A lone tryptophan lies on a strand at one end of this binding site, which stretches across nearby loops and along a helix. The target is a nuclear transport factor 2 family protein from Nocardia, possibly a single domain of it, and the binder is a 76-residue minibinder that meets it with two helices. Every structure and outcome here is a computed prediction, and none is a laboratory measurement.

Target sequence: MTTPQILDAVHELSQAKARYCLAVDAKDWDAFSELLTPDIRLDVSDGNAGVPVIVGRDSAVAMIRASLTGAKTSHQVHTPLIDVDGDVARVVWAMQDRILWDNGATLTGYGHYHERWIREHGAWKLASLTLTRLITELSRPTDRPET

Starting binder: DDFEEDEEQFIENFLKVIIEFLQAKLKKIEEEAKENGLGEEQVRKLLEKVAREAARILKFFLAQFRMLFGPEDEEQ

Structure prediction before any mutation:
């Protein structure tokens, strides 16, 4: 690929990931779903053998929506490492997420998204995502003071 | 006191989403079967796939539920 083609792909992938984070935080599940391949693999287990890899777009959307019901969220990504080869890209984002559930529980995490994107019909779609967390701060409802 | 209500609400929210997921998948299967004339075995295979998808989502939910409401343990 030429340097301008690589730079165009980097910009497009950055925009697609920004749309991903915006859609999740806005709970726009139709817009979110459109960013995924039909056979997406979503692995947020972080090495926990009891947490399955989710396979399939409808399943990934249902799982994320269920996880975030009754929550306010902010998903932010930074400083990507992007390797583009034709219509395939591998991307690593530094990331932070913060989740505030209505019941008072909170999660703040810092880590990386390890992703594969596929260009289909002129648009980049997310084909796999693996989350690895470096720092997780969890506050359960039972841990919070009642003031 | 409030903690039991929080657990119930978390479960109810999950159940609403999983029911909607199943209803949508079953509707898609019914439409595909009519449009493409699918036989009983083809429909059974589609239903088995949906069941496997739902089982994975349920396992994920149980892990999240344990994380939020389970006993605090040191990582081992």
């Amino acid at each position: 690929m030429t340097t301008p083609q690589i730079l165009d792909a980097v910009h497009e992938l950055s925009q697609a990931k920004a749309r991903y984070c915006l859609a999740v935080d806005a709970k726009d599940w139709d817009a979110f779903s459109e960013l995924l391949t039909p056979d997406i693999r979503l692995d947020v287990s972080d090495g926990n053998a009891g947490v399955p890899v989710i396979v399939g777009r409808d399943s990934a959307v249902a799982m994320i929506r269920a996880s975030l019901t009754g929550a306010k969220t902010s998903h932010q990504v930074h400083t990507p490492l992007i390797d583009v080869d034709g219509d395939v890209a591998r991307v690593v984002w530094a990331m932070q997420d913060r989740i505030l559930w209505d019941n008072g529980a909170t999660l703040t995490g810092y880590g990386h998204y390890h992703e594969r994107w596929i260009r289909e019909h002129g648009a980049w779609k997310l084909a796999s995502l693996t989350l690895t967390r470096l720092i997780t701060e969890l506050s359960r409802p039972t841990d919070r003071p009642e003031t | 006191d409030d903690f039991e209500e929080d657990e119930e609400q978390f479960i109810e929210n999950f159940l609403k989403v999983i029911i909607e997921f199943l209803q949508a998948k079953l509707k898609k299967i019914e439409e595909e079967a009519k449009e493409n004339g699918l036989g009983e075995e083809q429909v059974r295979k589609l239903l088995e796939k949906v069941a496997r998808e739902a089982a994975r989502i349920l396992k994920f939910f149980l892990a999240q539920f344990r994380m939020l409401f389970g006993p605090e343990d040191e990582e081992q």

Each variant is made from the best design so far, and edits always refer to binder residues.

## A24→K

A24, on the binder's first helix, has no lasting contact with the target. With A24→K, binding is expected to stay level with the starting design. The lysine packs against target D58 and forms a salt bridge with it. Binder K25 and K28 already pair with that aspartate, so further positive charge may be redundant. The edit is not kept.

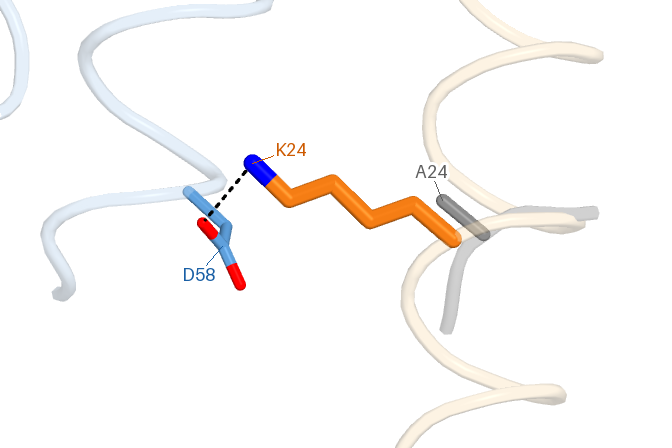
A24→K beside target D58, with the old side chain in gray, the new one in orange and target residues in blue. Throughout, dashed lines are the polar contacts of just the one model drawn; some don't hold up in repeat predictions, and the text doesn't count them.

## K25→E

Binder K25 lies against target D58 and makes a salt bridge to it. In terms of predicted binding, K25→E is a step backward. The glutamate puts negative charge next to D58, likely turning attraction into repulsion. Farther off, binder Q64 loses a hydrogen bond to target S67. K25 stays.

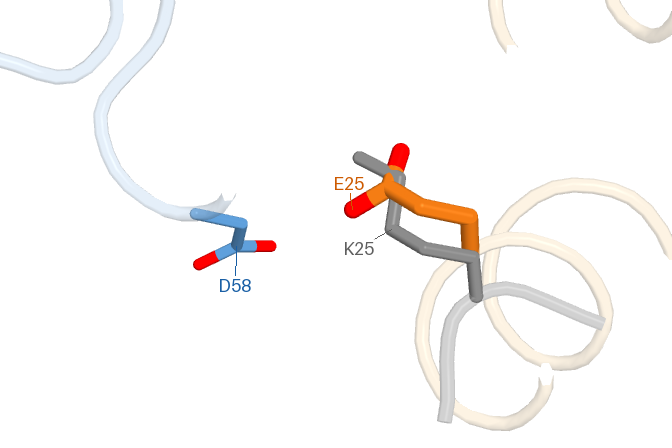
K25→E near target D58.

## V17→I

V17, on the binder's first helix, rests on A62, R65 and A66 of the target helix. Computationally, the binder carrying V17→I binds comparably to the best design so far. Isoleucine touches the same residues, which suggests room for an extra carbon but little use for it. Valine remains.

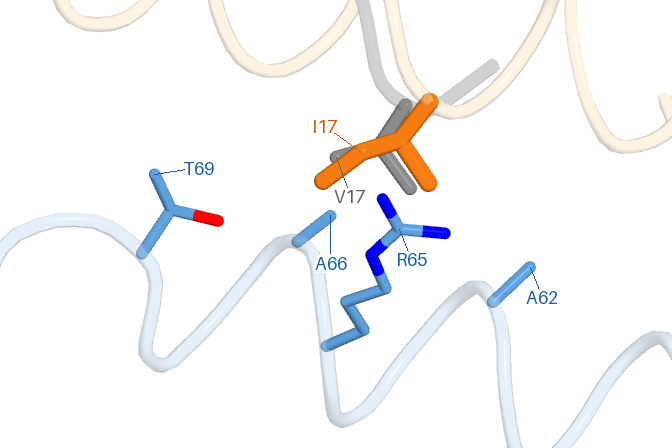
V17→I with target A62, R65, A66 and T69.

## F60→H

F60, on the binder's second helix, sits against a nonpolar patch made of target V44, V51, P52 and M63. With F60→H, binding is expected to increase, and this variant becomes the best design so far.

Histidine holds on to V44, V51 and M63 but leaves P52. Binder R56 now reaches P52 and binder M67 reaches target L138, though both contacts also appear in variants that bring no gain. A smaller, more polar ring may suit the exposed backbone of this target loop, but the contacts alone do not settle the reason.

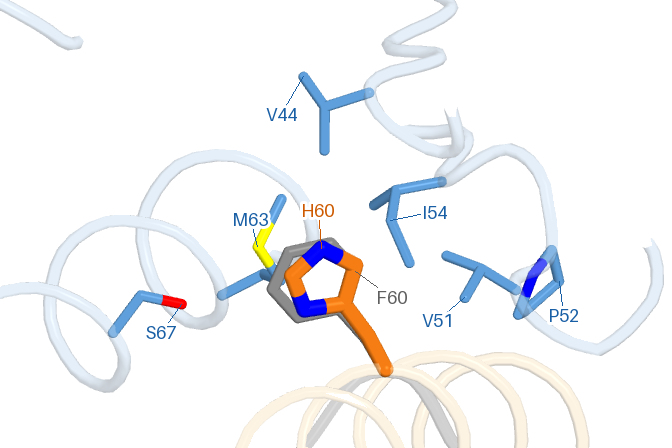
F60→H among target V44, V51, P52, I54, M63 and S67.

## G70→R

G70, in the loop after the binder's second helix, makes a backbone hydrogen bond to target R140. For predicted binding, G70→R is neither a gain nor a loss. The arginine finds no stable partner and the bond disappears, while neighboring binder P71 settles against R140, perhaps in compensation. Glycine is retained.

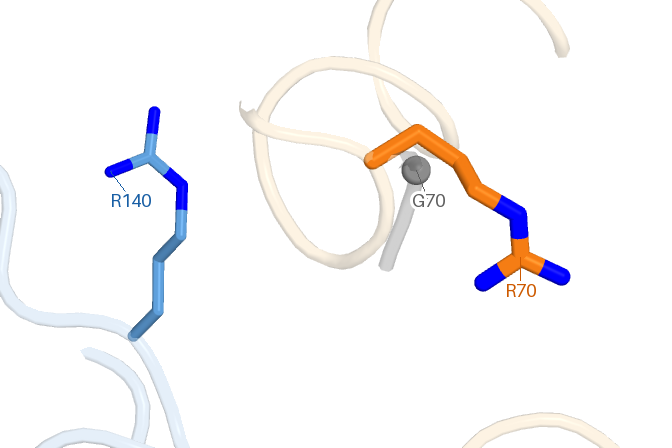
G70→R next to target R140.

## E53→Q

E53, on the binder's second helix, only grazes target V55 and S59. Computationally, the binder carrying E53→Q binds less well than the best design so far. Glutamine grazes the same residues, so the contacts do not explain the drop. The negative charge may matter in some indirect way, and E53 stays.

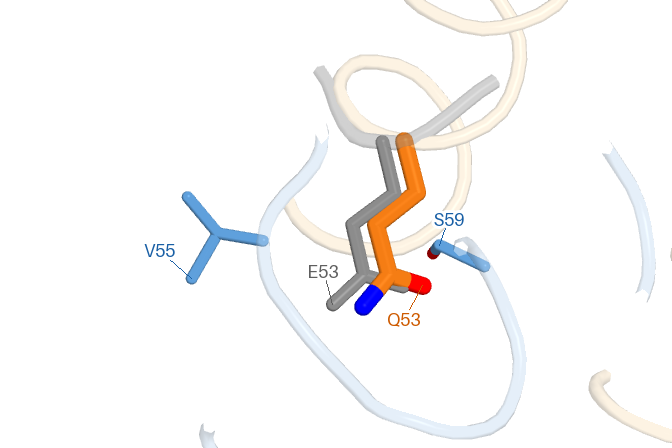
E53→Q with target V55 and S59.

## D6→T

D6, early in the binder's first helix, touches target N103 and, in the current model, forms a salt bridge with target R144. With D6→T, binding is expected to hold steady. Threonine keeps the N103 contact and gives up the bridge, suggesting that this charge pair at the edge of the site is worth little. The edit is set aside.

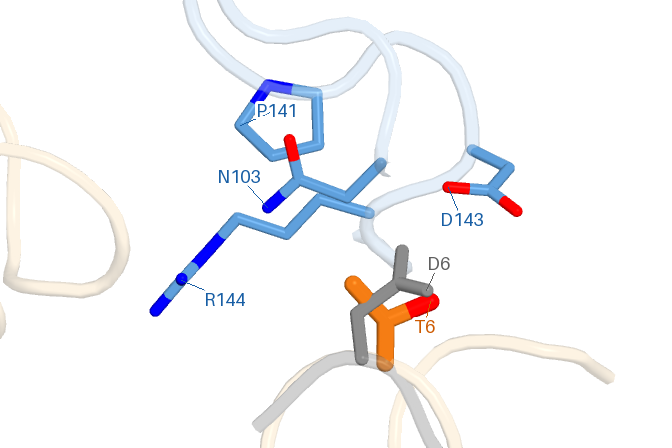
D6→T with target N103, P141, D143 and R144.

## F21→Y/K25→G

Binder F21 lies across target D58, S59 and A62, and binder K25 pairs with D58. In terms of predicted binding, F21→Y/K25→G is a large step backward. The variant cannot be placed reliably on the target, so there are no new contacts to read. Glycine removes a charge and can loosen a helix, while the tyrosine hydroxyl may crowd the interface; either could be responsible. Both edits are dropped.

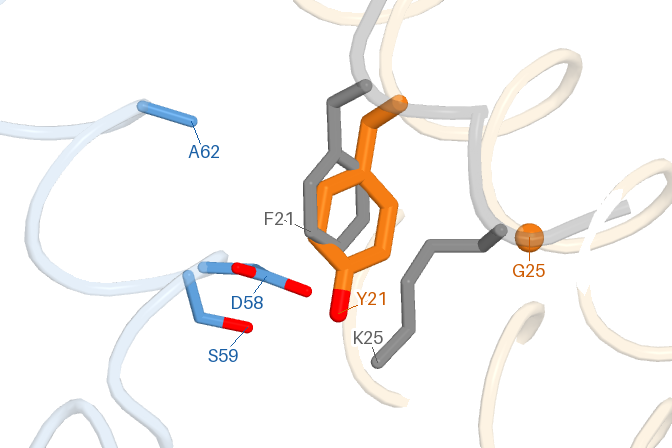
F21→Y/K25→G, with the variant laid onto the earlier design's pose beside target D58, S59 and A62.

## N13→T/F14→I

On the binder's first helix, N13 touches target T69 and F14 covers target A66. Computationally, the binder carrying N13→T/F14→I binds far less well than the best design so far. Its position on the target is also too uncertain to interpret. Both new side chains branch close to the backbone, which could strain the helix, and isoleucine lacks the broad face of the ring. The effects cannot be separated, and neither edit is kept.

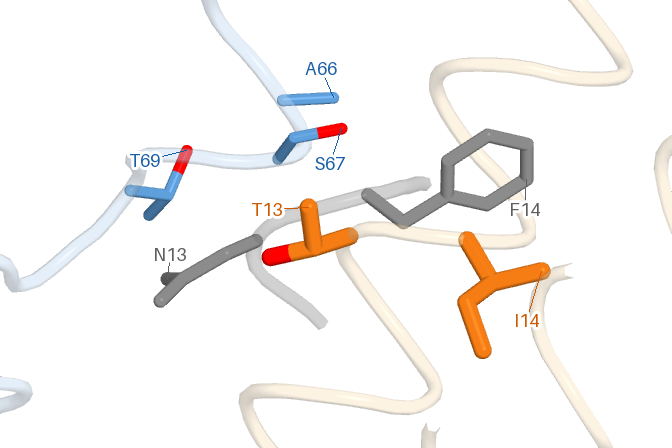
N13→T/F14→I with target A66, S67 and T69.

## F21→L/F69→Y

Binder F21 spans target D58, S59 and A62, while F69, at the end of the binder's second helix, rests on target P141. With F21→L/F69→Y, binding is expected to decrease. Leucine keeps D58 and A62 but no longer reaches S59. Tyrosine stays on P141 and adds a hydrogen bond to target N103. Thinner packing at position 21 may outweigh that bond, although neither edit is tested alone. Both phenylalanines stay.

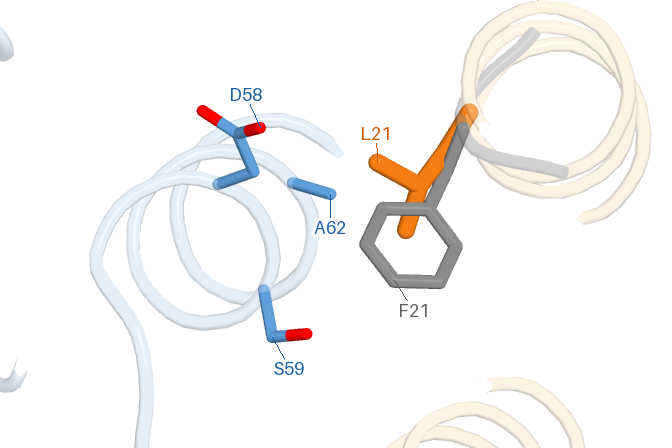
The F21→L edit with target D58, S59 and A62.

## M67→F

M67, near the end of the binder's second helix, nestles against L107 and L138 on the target's strands. For predicted binding, M67→F is a major setback.

The ring keeps L138, leaves L107 and meets target W101 and A105, with a backbone hydrogen bond to target R140. Binder H60 gains a hydrogen bond to target S67, but binder F3, I57 and F69 lose their packing on target T142, S59 and P141, respectively. A rigid ring probably cannot follow the path of flexible methionine and disturbs the fit elsewhere. M67 stays.

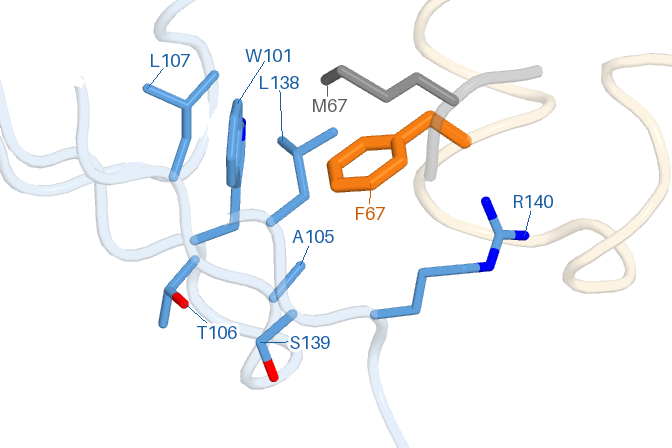
M67→F among target W101, A105, T106, L107, L138, S139 and R140.

## E20→D/F21→V

Binder E20 forms a salt bridge with target R65, next to binder F21 on target D58, S59 and A62. Computationally, the binder carrying E20→D/F21→V binds much less well than the best design so far. Aspartate makes no lasting contact, and valine touches only A62. Both side chains appear too short for the gap to the target helix, though their shares of the loss are unknown. The pair is discarded.

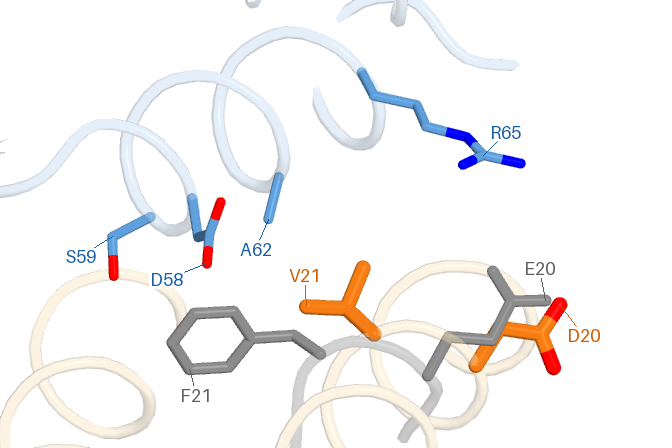
E20→D/F21→V facing target D58, S59, A62 and R65.

## F10→Y

F10, on the binder's first helix, just brushes target W101. With F10→Y, binding is expected to stay about the same. Tyrosine brushes W101 and target S67, and its hydroxyl seems to find no firm partner. Phenylalanine remains.

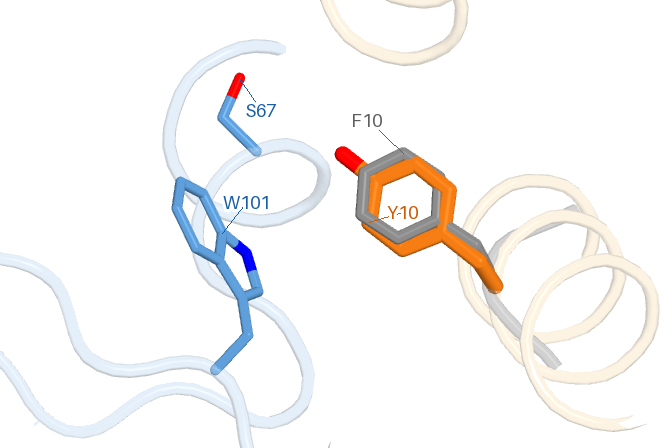
F10→Y near target S67 and W101.

## F3→I/K59→L

F3, near the binder's N-terminus, touches target T142, and K59, on the binder's second helix, leans on target P52. In terms of predicted binding, F3→I/K59→L is an improvement, and both edits pass into the best design so far.

Each new residue keeps the old partner. Leucine may offer the proline ring a better nonpolar surface than lysine does, and isoleucine may sit more neatly on T142. The contacts do not show which edit supplies the gain.

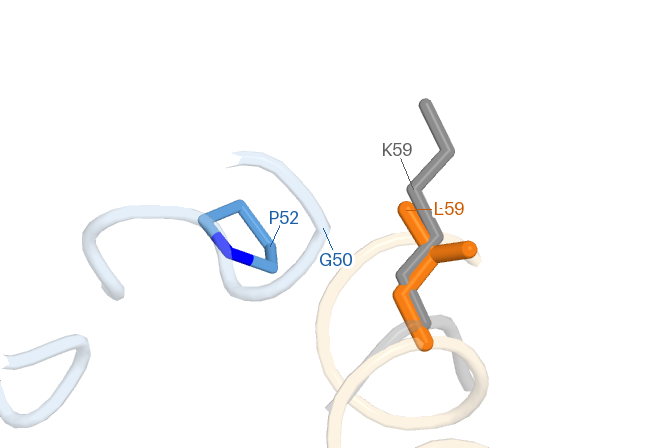
The K59→L edit with target G50 and P52.

## D6→K

In the updated design, binder D6 still touches target N103. Computationally, the binder carrying D6→K binds about as well as the best design so far. Lysine keeps that contact and adds a hydrogen bond to the N103 backbone. With acidic, neutral and basic residues faring alike here, charge appears unimportant at this position. D6 is left in place.

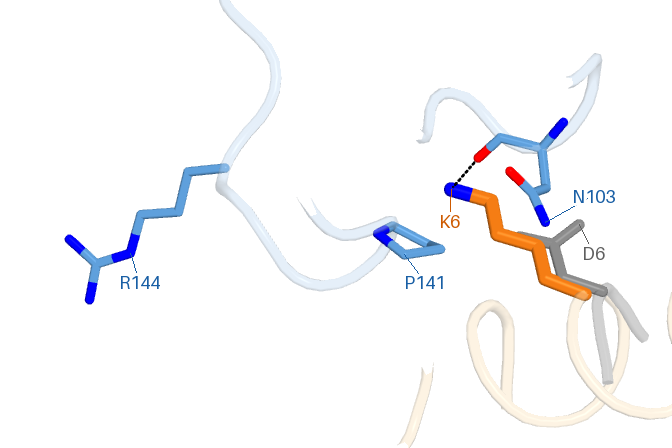
D6→K with target N103, P141 and R144.

## K25→N/F69→Y

Binder K25 pairs with target D58, and binder F69 lies on target P141. With K25→N/F69→Y, binding is expected to weaken. Asparagine loses hold of the target, and tyrosine leaves P141 and only skims target N103. Binder F14 also comes off target A66, while binder R56 and H60 lose their packing and hydrogen bond, respectively, at target P52.

The missing salt bridge fits the earlier result at position 25, but tyrosine at 69 has also appeared in a weaker variant. Neither edit is carried forward.

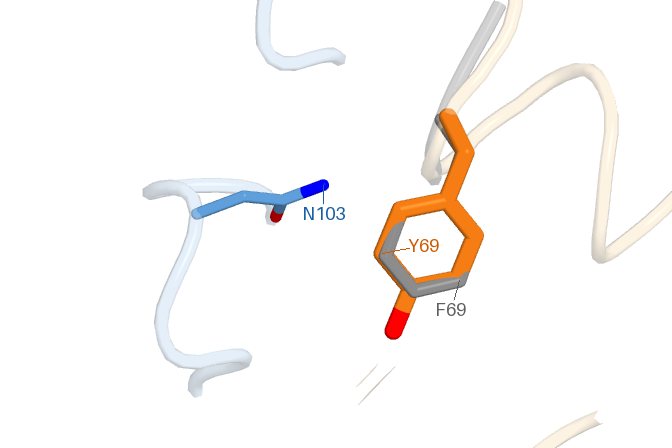
The F69→Y edit near target N103, with the old binder laid onto the new pose.

## F21→L/L68→M

Binder F21 covers target D58, S59 and A62, and L68, on the binder's second helix, touches target W101. For predicted binding, F21→L/L68→M is a step down.

Methionine extends from W101 to target A105 and P141, but leucine again misses S59. Binder K25 and K28 both lose their salt bridges to D58, and binder I57 leaves target M63. The phenylalanine may help seat this end of the helix, though the methionine could share the blame. Both edits are dropped.

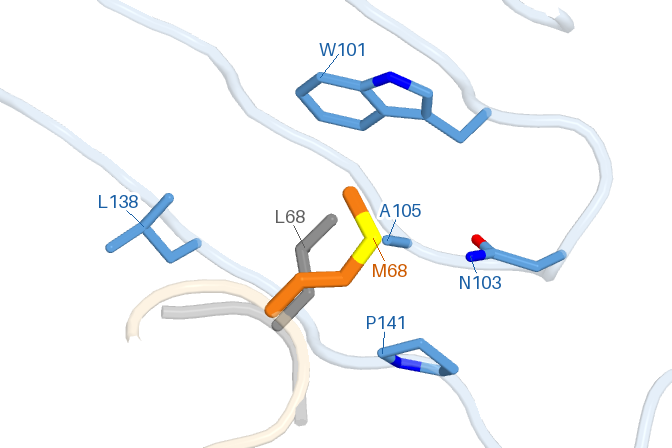
The L68→M edit among target W101, N103, A105, L138 and P141.

## K28→V/E53→K

Binder K28 forms a salt bridge with target D58, and binder E53 lightly touches target V55 and S59. Computationally, the binder carrying K28→V/E53→K binds far less well than the best design so far. It adopts a different pose, with valine out of steady contact and the new lysine on target P52. Losing the bridge and reversing a charge whose removal already looked costly could both contribute. Neither edit is kept.

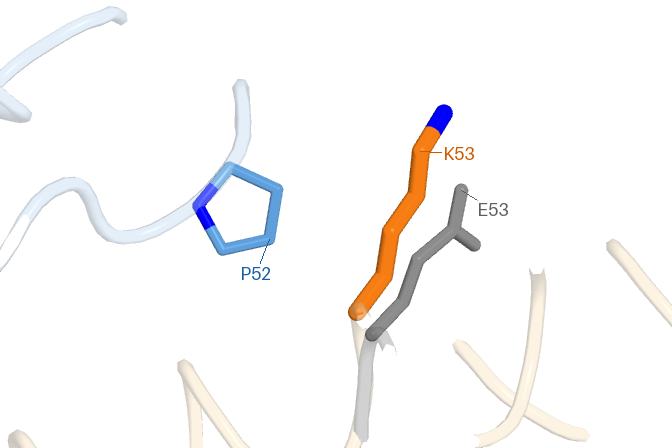
The E53→K edit beside target P52, with the old binder laid onto the new pose.

## What the predictions favor

The best design overall carries F3→I/K59→L/F60→H. It is predicted to bind far better than the starting design, and its interface is modelled with confidence.

Final binder: DDIEEDEEQFIENFLKVIIEFLQAKLKKIEEEAKENGLGEEQVRKLLEKVAREAARILLHFLAQFRMLFGPEDEEQ

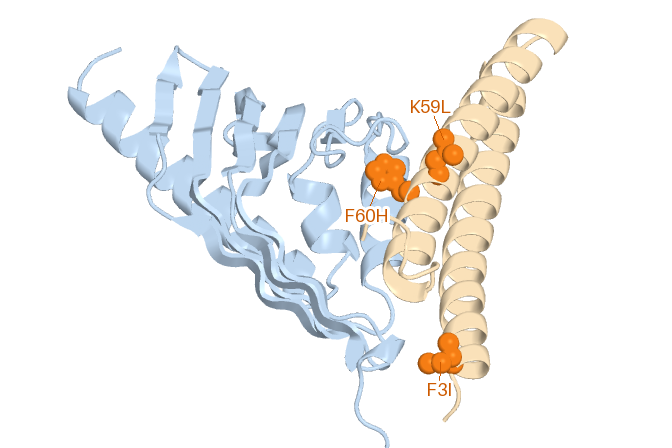
The whole final complex, with the target in pale blue, the binder in pale orange and side chains that differ from the start as orange spheres.

Along the target helix, the predictions favor a broad nonpolar ring flanked by long charged side chains. Binder F21 covers target D58, S59 and A62, binder K25 and K28 pair with D58, and binder E20 reaches target R65. Every variant replacing one of these is predicted weaker, although only K25 is tested alone. Binder N13 and F14, replaced only together, also look worth keeping, and valine or isoleucine serves at position 17.

At the target loop around P52, the predictions favor histidine over phenylalanine at binder position 60. In the final model it contacts target V51, P52, I54 and M63 and hydrogen-bonds to the P52 backbone. Binder L59 beside it and I3 on target T142 are favored as a pair.

Toward the target's strands, the preferred arrangement is flexible binder M67 on target L107 and L138, with binder L68 on target W101 and binder F69 on target P141. Binder Q64 remains hydrogen-bonded to the backbone of target S67, but its role is untested. Binder positions 6, 10, 24 and 70 tolerate the edits tried without a predicted gain.

The predictions argue against an acidic residue at binder position 25, shorter side chains at 20 and 21, phenylalanine at 67, and removing the negative charge of binder E53. An added hydrogen bond or salt bridge does not by itself ensure better predicted binding to this target.